Biochemist: The target is the transcription antitermination protein NusB from a Rhodospirillaceae bacterium: MTQQNEKATGGSFAAKRLTRLVAVQALYQASYDEEDLGTILKRCLSESDAILNDEESGGERIGEKPDAQLLSQITQGVTQHRAALEEILAGALSEKFSAGRMEILLKTILLAGVFELHHHAEIPAGVIISDYVDVTHAFFNTKEPGLVNAVLDRLAKALRS

The starting design is a nanobody: QVQLVESGGGLVQPGGSLRLSCAASRSIRGFVRMGWYRQAPGKERESVASHFKGLFDDYADSVKGRFTISRDNAKNTVYLQMNSLKPEDTAVYYCTTRNFVTGEESWGQGTQVTVSS

In silico complex, binder last:
């Protein structure tokens, strides 16, 4: 009990970044899977432990699990508000996403970012943007992290002004 | 630091097949993405195949339908099955991953594939 509270406090940034990765993975799977979101989340949470156990990392060793409350807020919030979020995102982009899996993954990252910028006003926009850029780096190597940064920065200025 | 070691390259005739292996020094269960890249002499390194754990696999247009990426968690190994090989597939093939926590990229030293009669 005490250990969990101290661990969450001491490494909360790393735990929240992992939470956002897991949220994107779960939202992507929900786009193609007929399983309910709860089942998808349980599986993604279980598998996230393997990411935490990379002992060769030079970074902080993380025994911290994803923030289950934040994970639920993001995944349910994106699902609940999808049409509105897509409208906001479309207004910031000049081109629509195609049906390709890489493009749908990128769209999913952006939708999660827009959701948090809009609905998680207590979290600084820079923290949200930085974490989704890091999540983008997990999947993309070239222009996409820069695109995510630019789009979310523009939307943060519009949504939080 | 994870170490990645490629093997399975060699000389093969056009139309032939090879299976490349990428053995990791640690469990690969935590790798969000494993990729294969190749570099031909005088050309820039290009992505060939990417495995996104639990999501999908992605392929360069030039290899779609001929190459298949897969993983075996028990052996800590990622494979690239290469069928219907062409002379233009001749390159050094590298496997790579990125540590999500640290952002550190890891690359193997490469394995030579030569497709020639």
């Amino acid at each position: 009990m005490t250990q969990q509270n101290e661990k969450a406090t001491g490494g909360s940034f790393a735990a929240k970044r992992l939470t956002r990765l897991v949220a994107v993975q779960a939202l992507y799977q929900a786009s193609y899977d007929e399983e309910d979101l709860g089942t998808i989340l349980k599986r993604c949470l279980s598998e996230s432990d393997a990411i935490l156990n990379d002992e060769e990392s030079g970074g902080e060793r993380i025994g911290e699990k994803p923030d289950a409350q934040l994970l639920s807020q993001i995944t349910q919030g994106v699902t609940q508000h999808r049409a509105a979020l897509e409208e906001i995102l479309a207004g910031a982009l000049s081109e629509k996403f195609s049906a390709g899996r890489m493009e749908i993954l990128l769209k999913t990252i952006l939708l999660a970012g827009v959701f948090e910028l809009h609905h998680h006003a207590e979290i600084p926009a820079g923290v949200i943007i930085s974490d989704y850029v890091d999540v983008t780096h997990a999947f993309f190597n070239t222009k996409e992290p820069g695109l995510v940064n630019a789009v979310l920065d523009r939307l943060a200025k519009a949504l939080r002004s | 630091q994870v170490q990645l070691v490629e093997s399975g390259g060699g000389l093969v005739q056009p139309g032939g097949s090879l299976r490349l292996s990428c053995a990791a020094s640690r469990s690969i269960r935590g790798f969000v993405r494993m990729g294969w890249y190749r570099q031909a002499p005088g050309k820039e390194r290009e992505s060939v195949a990417s495995h996104f754990k639990g999501l999908f696999d992605d392929y360069a247009d030039s290899v779609k339908g001929r190459f298949t990426i897969s993983r075996d968690n028990a052996k800590n190994t990622v494979y690239l099955q290469m069928n219907s090989l062409k002379p233009e597939d001749t390159a050094v093939y590298y496997c790579t991953t990125r540590n999500f926590v640290t952002g550190e990229e890891s690359w193997g030293q490469g394995t030579q594939v030569t497709v020639s009669s």

How does it sit on NusB?

Structural biologist: Everything here is computed rather than measured, with each mutation's effect inferred from a predicted structure of the interface. Numbering runs sequentially along each chain, without an antibody scheme.

The nanobody covers a mostly helical surface. Its CDR3 places Phe100 among NusB's Arg17, Leu18, Leu21, Ile51, Val135 and Ala138. In CDR2, Phe52, Leu55 and Phe56 spread over a target patch that includes Tyr28, Met102, Leu105 and Phe139. From CDR1, Val32 and Arg33 also reach that Phe139, while Arg29 rests on NusB's Ala50.

Biochemist: Would Phe100→Leu in the nanobody leave binding unaffected?

Structural biologist: No, predicted binding drops sharply. Phenylalanine fills a largely nonpolar site, whereas the leucine mutant cannot be placed reliably on NusB. Leucine is hydrophobic too, so the ring's size and flat shape probably matter. We keep the starting sequence as the working design.

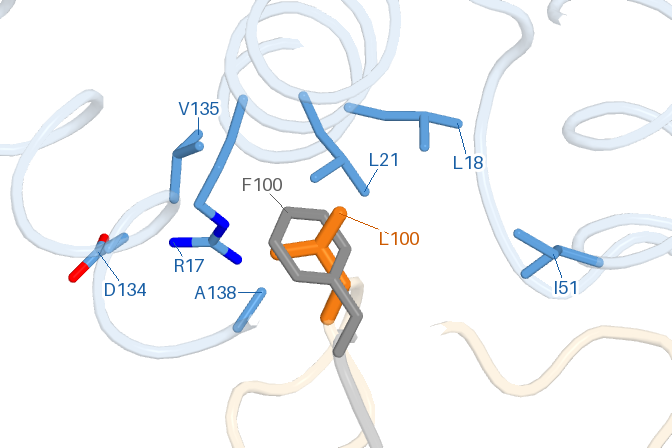
Phe100→Leu, with the old side chain gray, the new one orange and target residues blue, including Leu18, Leu21 and Val135. These views use one predicted model apiece and draw its polar contacts as dashes; the description keeps to bonds found in a majority of the models.

Biochemist: Good or bad for binding: Gly30→Arg?

Structural biologist: Neither, by the prediction. This CDR1 glycine only grazes NusB's Ala50 and Ile51. Arginine reaches further, forming a hydrogen bond to the target's Asn53 backbone and a salt bridge with its Asp54. The cost of desolvating and ordering a long side chain may cancel those gains, and Gly30 stays.

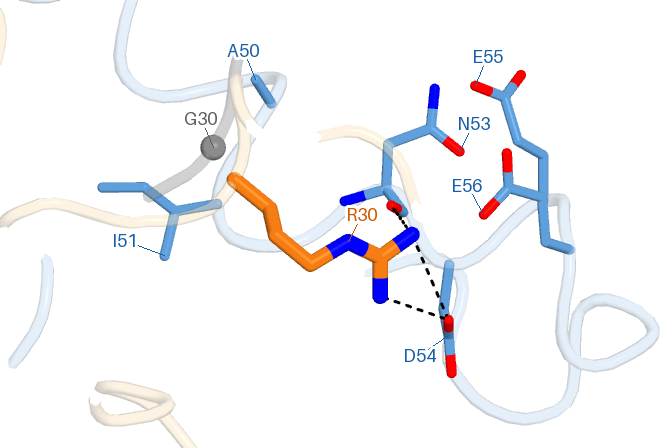
Gly30→Arg beside target residues Ala50, Ile51, Asn53 and Asp54.

Biochemist: How would you characterise the impact of Phe52→Leu on the bound state?

Structural biologist: The modelled bound state is stabilised. The CDR2 phenylalanine touches NusB's Met102 and Phe139, and leucine retains only Phe139. Elsewhere, the binder's Arg33 gains hydrogen bonds to the target backbone at His137 and Ala138, and its Leu55 trades the target's Gln29 for Leu105. A smaller hydrophobe may let its neighbours settle more closely. Leu52 enters the working design.

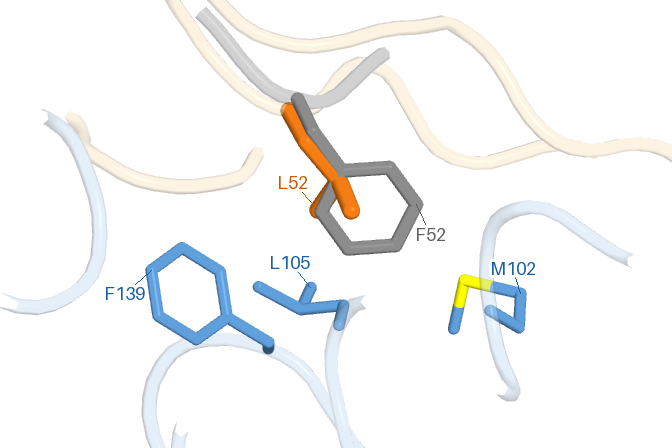
Phe52→Leu with target residues Met102, Leu105 and Phe139.

Biochemist: How does Phe100→Arg affect the thermodynamic favourability of binding?

Structural biologist: It is predicted to fall steeply. Of the ring's partners on NusB, arginine keeps only Ile51. The nanobody shifts, and although its Arg98 gains contacts, its Val32 leaves the target's Ile51 and Phe139. A charged group is probably a poor match for so greasy a site, so Phe100 stays.

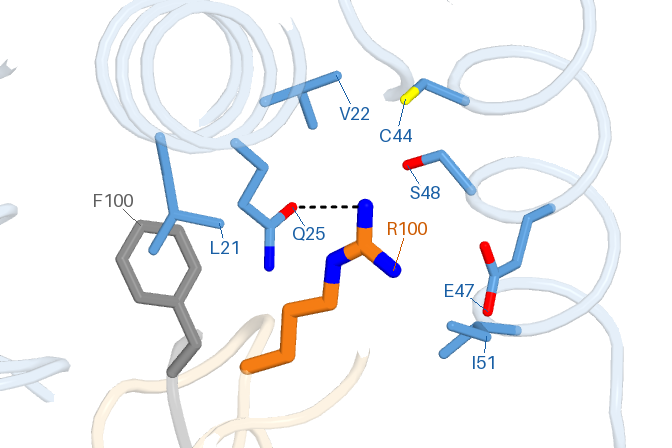
Phe100→Arg with target residues including Leu21, Gln25, Glu47 and Ile51.

Biochemist: With Leu52 now in place, is binding indifferent to Phe100→Leu?

Structural biologist: No, it is again expected to be far weaker. The ring's extensive packing gives way to a complex with no dependable arrangement. The change in CDR2 does not appear to ease the need for phenylalanine, which we retain.

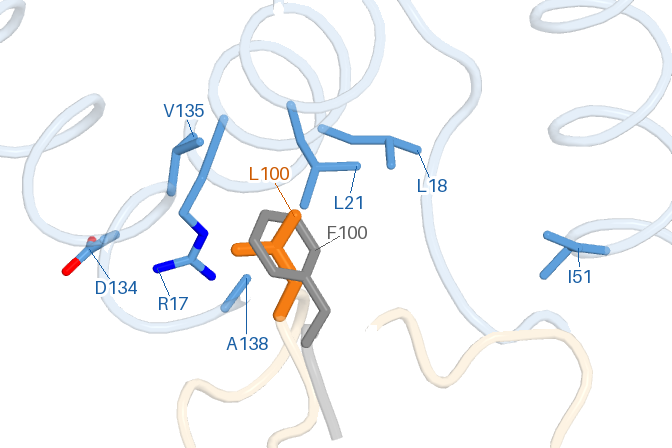
Phe100→Leu in the Leu52 design, among target residues including Arg17, Leu21 and Ala138.

Biochemist: Is Gly54→Leu good or bad for binding?

Structural biologist: Good, according to the prediction. This CDR2 glycine offers just a backbone hydrogen bond to NusB's Gln29. Leucine preserves it and adds packing against the target's Gln25, Cys44 and Glu47. The binder's Arg29 also gains a salt bridge to that Glu47, and its Lys53 backbone bonds to Gln25.

Some contacts go, between binder Arg33 and target His137, and the packing of binder Tyr37 on target Asn141. Covering unused surface seems to outweigh them, and Leu54 joins Leu52 in the working design.

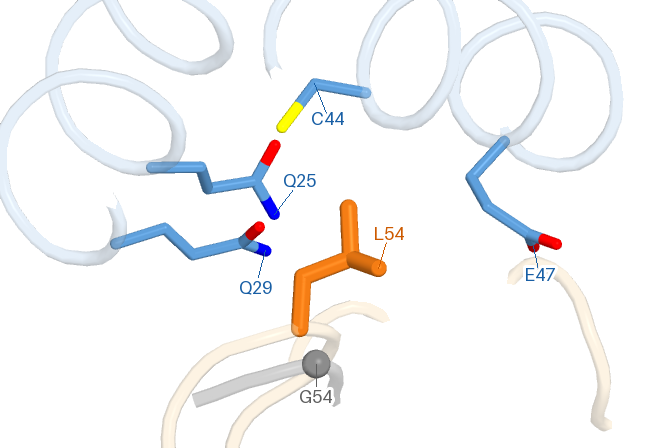
Gly54→Leu with target residues Gln25, Gln29, Cys44 and Glu47.

Biochemist: What does Arg26→Lys do to the bound state?

Structural biologist: Its computed stability is essentially unaltered. In the working design, this CDR1 arginine merely brushes NusB's Glu56 and Ser57, while lysine lies against Glu56. Both are long and positive, and probably interchangeable at the rim of the interface. Arg26 stays.

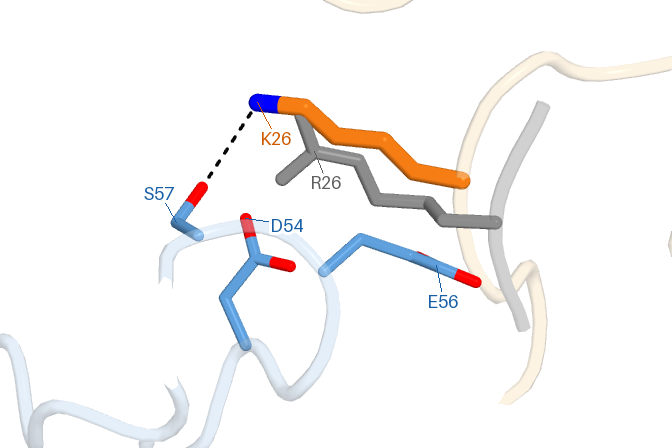
Arg26→Lys near target residues Asp54, Glu56 and Ser57.

Biochemist: How does the favourability of binding respond to Leu52→Val?

Structural biologist: It goes down in the prediction. In the current working design, Leu52 touches both Met102 and Phe139 of NusB, but valine reaches only Phe139. The binder's Lys53 and Leu54 also lose their hold on the target's Gln25, and its Phe100 loses a backbone hydrogen bond to the target's Arg17. With phenylalanine and valine both behind it, leucine looks like the best fit in size and shape, and we keep it.

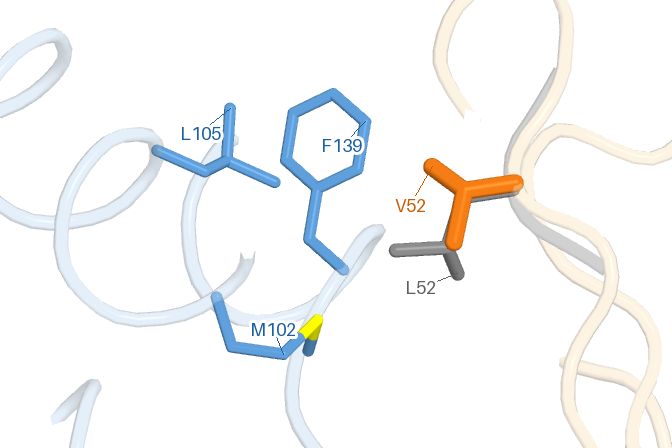
Leu52→Val with target residues Met102, Leu105 and Phe139.

Biochemist: Would binding stay the same with Leu54→Lys?

Structural biologist: No, modelled binding becomes much weaker. Lysine makes a salt bridge with NusB's Glu47, but gives up the packing on its Gln25 and Cys44 and the backbone bond to its Gln29. Meanwhile the binder's Arg29 loses its own bridge to Glu47, and its Lys53 loses contacts too. The new charge may simply compete for a partner already taken. Leu54 stays.

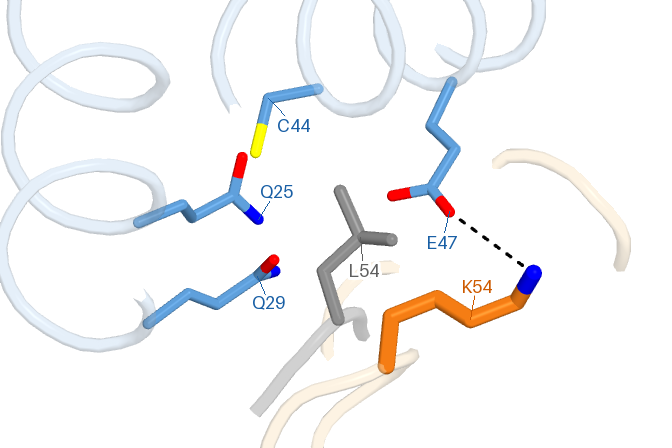
Leu54→Lys beside target residues Gln25, Gln29, Cys44 and Glu47.

Biochemist: Does Val32→Lys help or hurt binding?

Structural biologist: It is predicted to hurt badly. This CDR1 valine nestles against NusB's Leu21, Ile51 and Phe139. Lysine keeps Phe139 and finds a hydrogen bond to the target's Gln25, but abandons the other hydrophobic partners, and the bridge from binder Arg29 to target Glu47 disappears. The spot seems to suit a compact nonpolar residue, so valine remains.

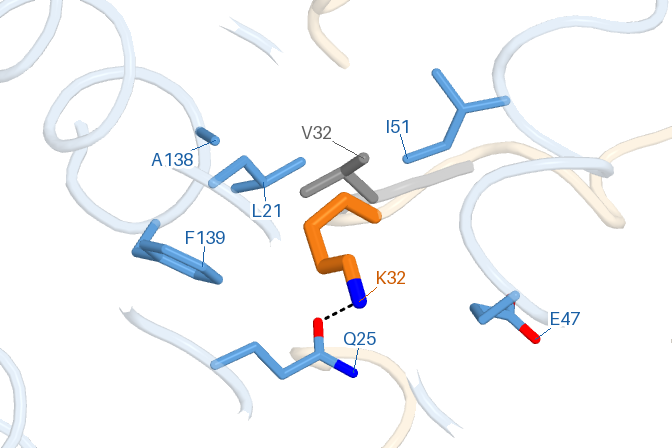
Val32→Lys among target residues including Leu21, Gln25, Ile51 and Phe139.

Biochemist: How does the bound state fare with Arg33→Pro?

Structural biologist: It is strongly destabilised in the model. Arginine lies against NusB's Phe139 and hydrogen-bonds to its Asn141, whereas proline yields no trustworthy placement. Proline cannot donate that bond, and its ring restricts the backbone, so either lost contacts or a distorted CDR1 could be responsible. We keep Arg33.

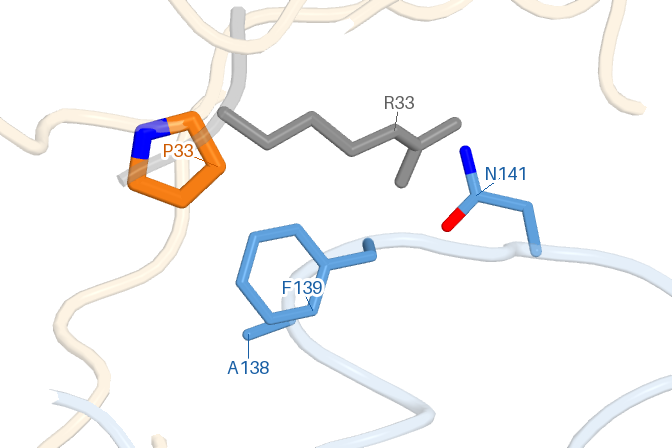
Arg33→Pro next to target residues Ala138, Phe139 and Asn141.

Biochemist: What happens to the favourability of binding with Leu55→Phe?

Structural biologist: The prediction is a large decrease. This CDR2 leucine fits between NusB's Gln25, Tyr28, Leu105 and Phe139. With phenylalanine, the complex is too uncertain for its contacts to be read. A rigid, bulkier ring may not fit that space, even though it is nonpolar. Leu55 stays.

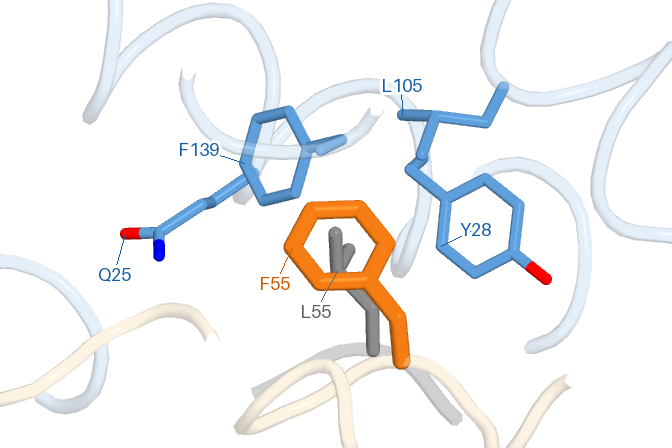
Leu55→Phe with target residues Gln25, Tyr28, Leu105 and Phe139.

Biochemist: Would Leu55→His leave binding as it is?

Structural biologist: No, expected binding falls a long way. Histidine holds none of leucine's partners and makes no lasting contact with NusB. The nanobody moves, gaining hydrogen bonds to the target's His137 backbone and Asn141, but pulling its Arg29 off the target's Glu47 and Ala50. Both rings tried here do poorly, which suggests that leucine's aliphatic shape matters, and it remains.

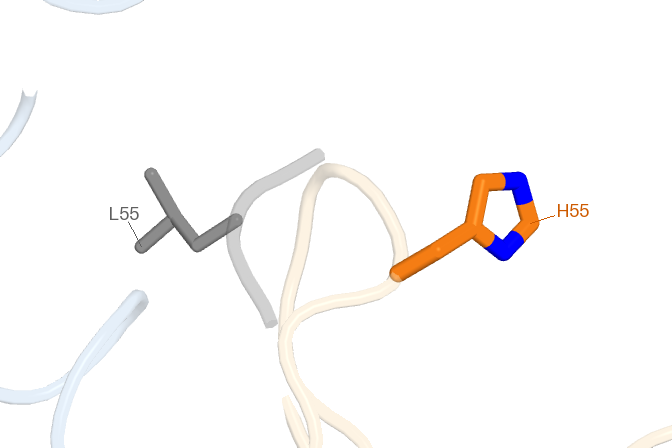
Leu55→His, with the old binder laid onto the new pose and no target residue close enough to draw.

Biochemist: Good or bad for binding: Phe56→Met?

Structural biologist: Neither, as modelled. Methionine meets the same NusB residues as the CDR2 ring: Tyr28, Arg101, Met102 and Leu105. The binder's Val32 and Arg33 each shed some packing, at little apparent cost. A flexible hydrophobe seems able to cover this patch, but it brings no clear gain, so Phe56 stays.

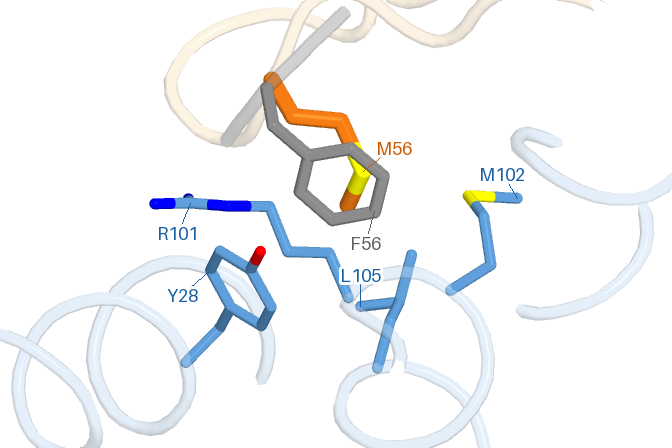
Phe56→Met against target residues Tyr28, Arg101, Met102 and Leu105.

Biochemist: How would you describe the effect of Leu54→Asp on the bound state?

Structural biologist: The predicted complex is destabilised. Aspartate keeps the backbone hydrogen bond to NusB's Gln29, but loses the packing on its Gln25 and Cys44 and puts a negative charge beside its Glu47. Repulsion plausibly contributes, yet positive lysine fares worse still, so the common thread is probably the loss of leucine's nonpolar packing. We keep Leu54.

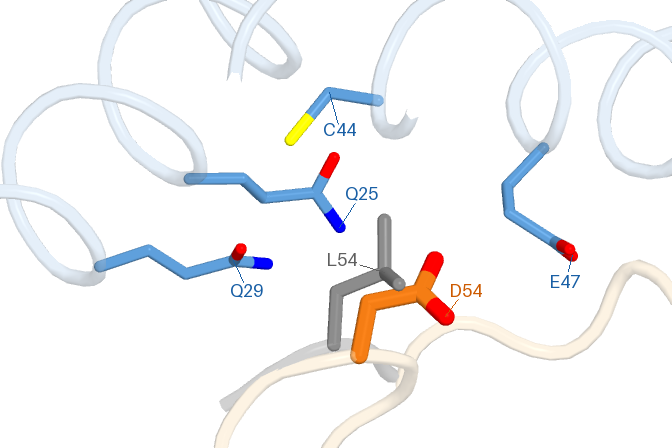
Leu54→Asp with target residues Gln25, Gln29, Cys44 and Glu47.

Biochemist: How is the favourability of binding affected by Ser27→Gly?

Structural biologist: It is computed to be about the same. Neither serine nor glycine at this CDR1 position makes a persistent contact with NusB, so removing the small side chain presumably costs the interface little. Ser27 stays.

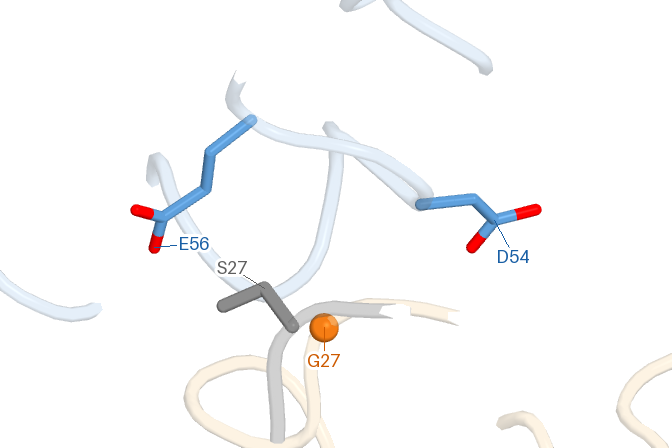
Ser27→Gly with target residues Asp54 and Glu56.

Biochemist: Would Ser27→Tyr leave binding unaffected?

Structural biologist: No, predicted binding drops greatly. Tyrosine has no stable contact with NusB either, so its own contacts do not explain the result. Elsewhere, the binder's Arg29, Val32 and Phe100 lose the target's Glu47, Ile51 and Leu18, respectively. The bulky ring might reshape CDR1 and disturb the interface indirectly. We keep serine.

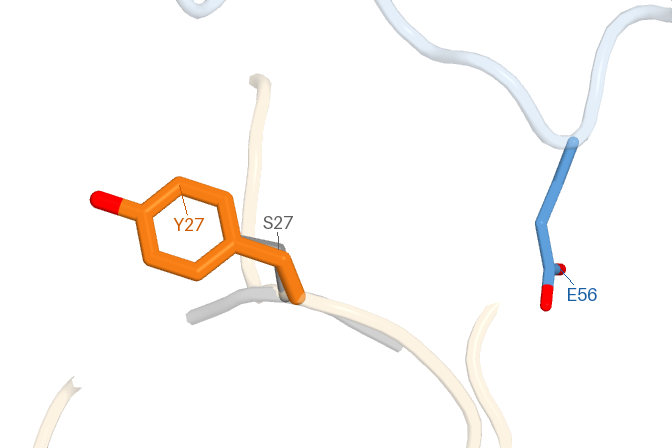
Ser27→Tyr with target residue Glu56.

Biochemist: Is Arg26→Gly good or bad for binding?

Structural biologist: Neither, in the prediction. Arginine's glancing contact with NusB's Glu56 and Ser57 becomes an equally faint one with its Glu55. Since lysine and glycine both do about as well, this side chain probably contributes little. The working design is unchanged.

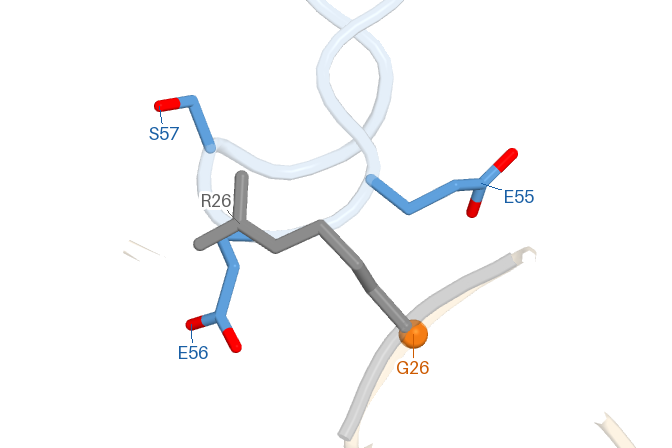
Arg26→Gly near target residues Glu55, Glu56 and Ser57.

Biochemist: Which design comes out best overall?

Structural biologist: The one carrying Phe52→Leu/Gly54→Leu: QVQLVESGGGLVQPGGSLRLSCAASRSIRGFVRMGWYRQAPGKERESVASHLKLLFDDYADSVKGRFTISRDNAKNTVYLQMNSLKPEDTAVYYCTTRNFVTGEESWGQGTQVTVSS

Its interface is modelled with confidence, and it is predicted to bind far better than the starting design.

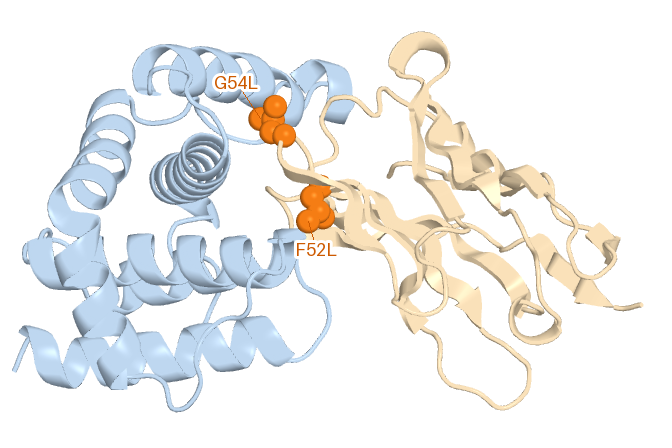
The whole final complex, with NusB pale blue, the nanobody pale orange and the Phe52→Leu/Gly54→Leu side chains as orange spheres.

Biochemist: So what does this target want from a binder?

Structural biologist: The predictions favour closely fitted hydrophobic side chains. That means Phe100 against NusB's Leu18, Leu21 and Val135, and a compact Val32 between its Leu21, Ile51 and Phe139. In CDR2, they favour leucine at 52 and 55, around the target's Phe139, and at 54, against its Gln25 and Cys44. Binder position 56 accepts either phenylalanine or methionine.

Around that core, the best model has salt bridges from the binder's Arg29 and Lys53 to NusB's Glu47, and hydrogen bonds from the binder's Arg33 and Tyr37 to NusB's Asn141. Binder positions 26 and 30 tolerate the changes tried, without clear benefit.

In the binder, the predictions argue against lysine at 32, either charge at 54, leucine or arginine at 100, rings at 55, valine at 52, proline at 33 and tyrosine at 27. On this surface, they reward well-fitted packing more than an added charge.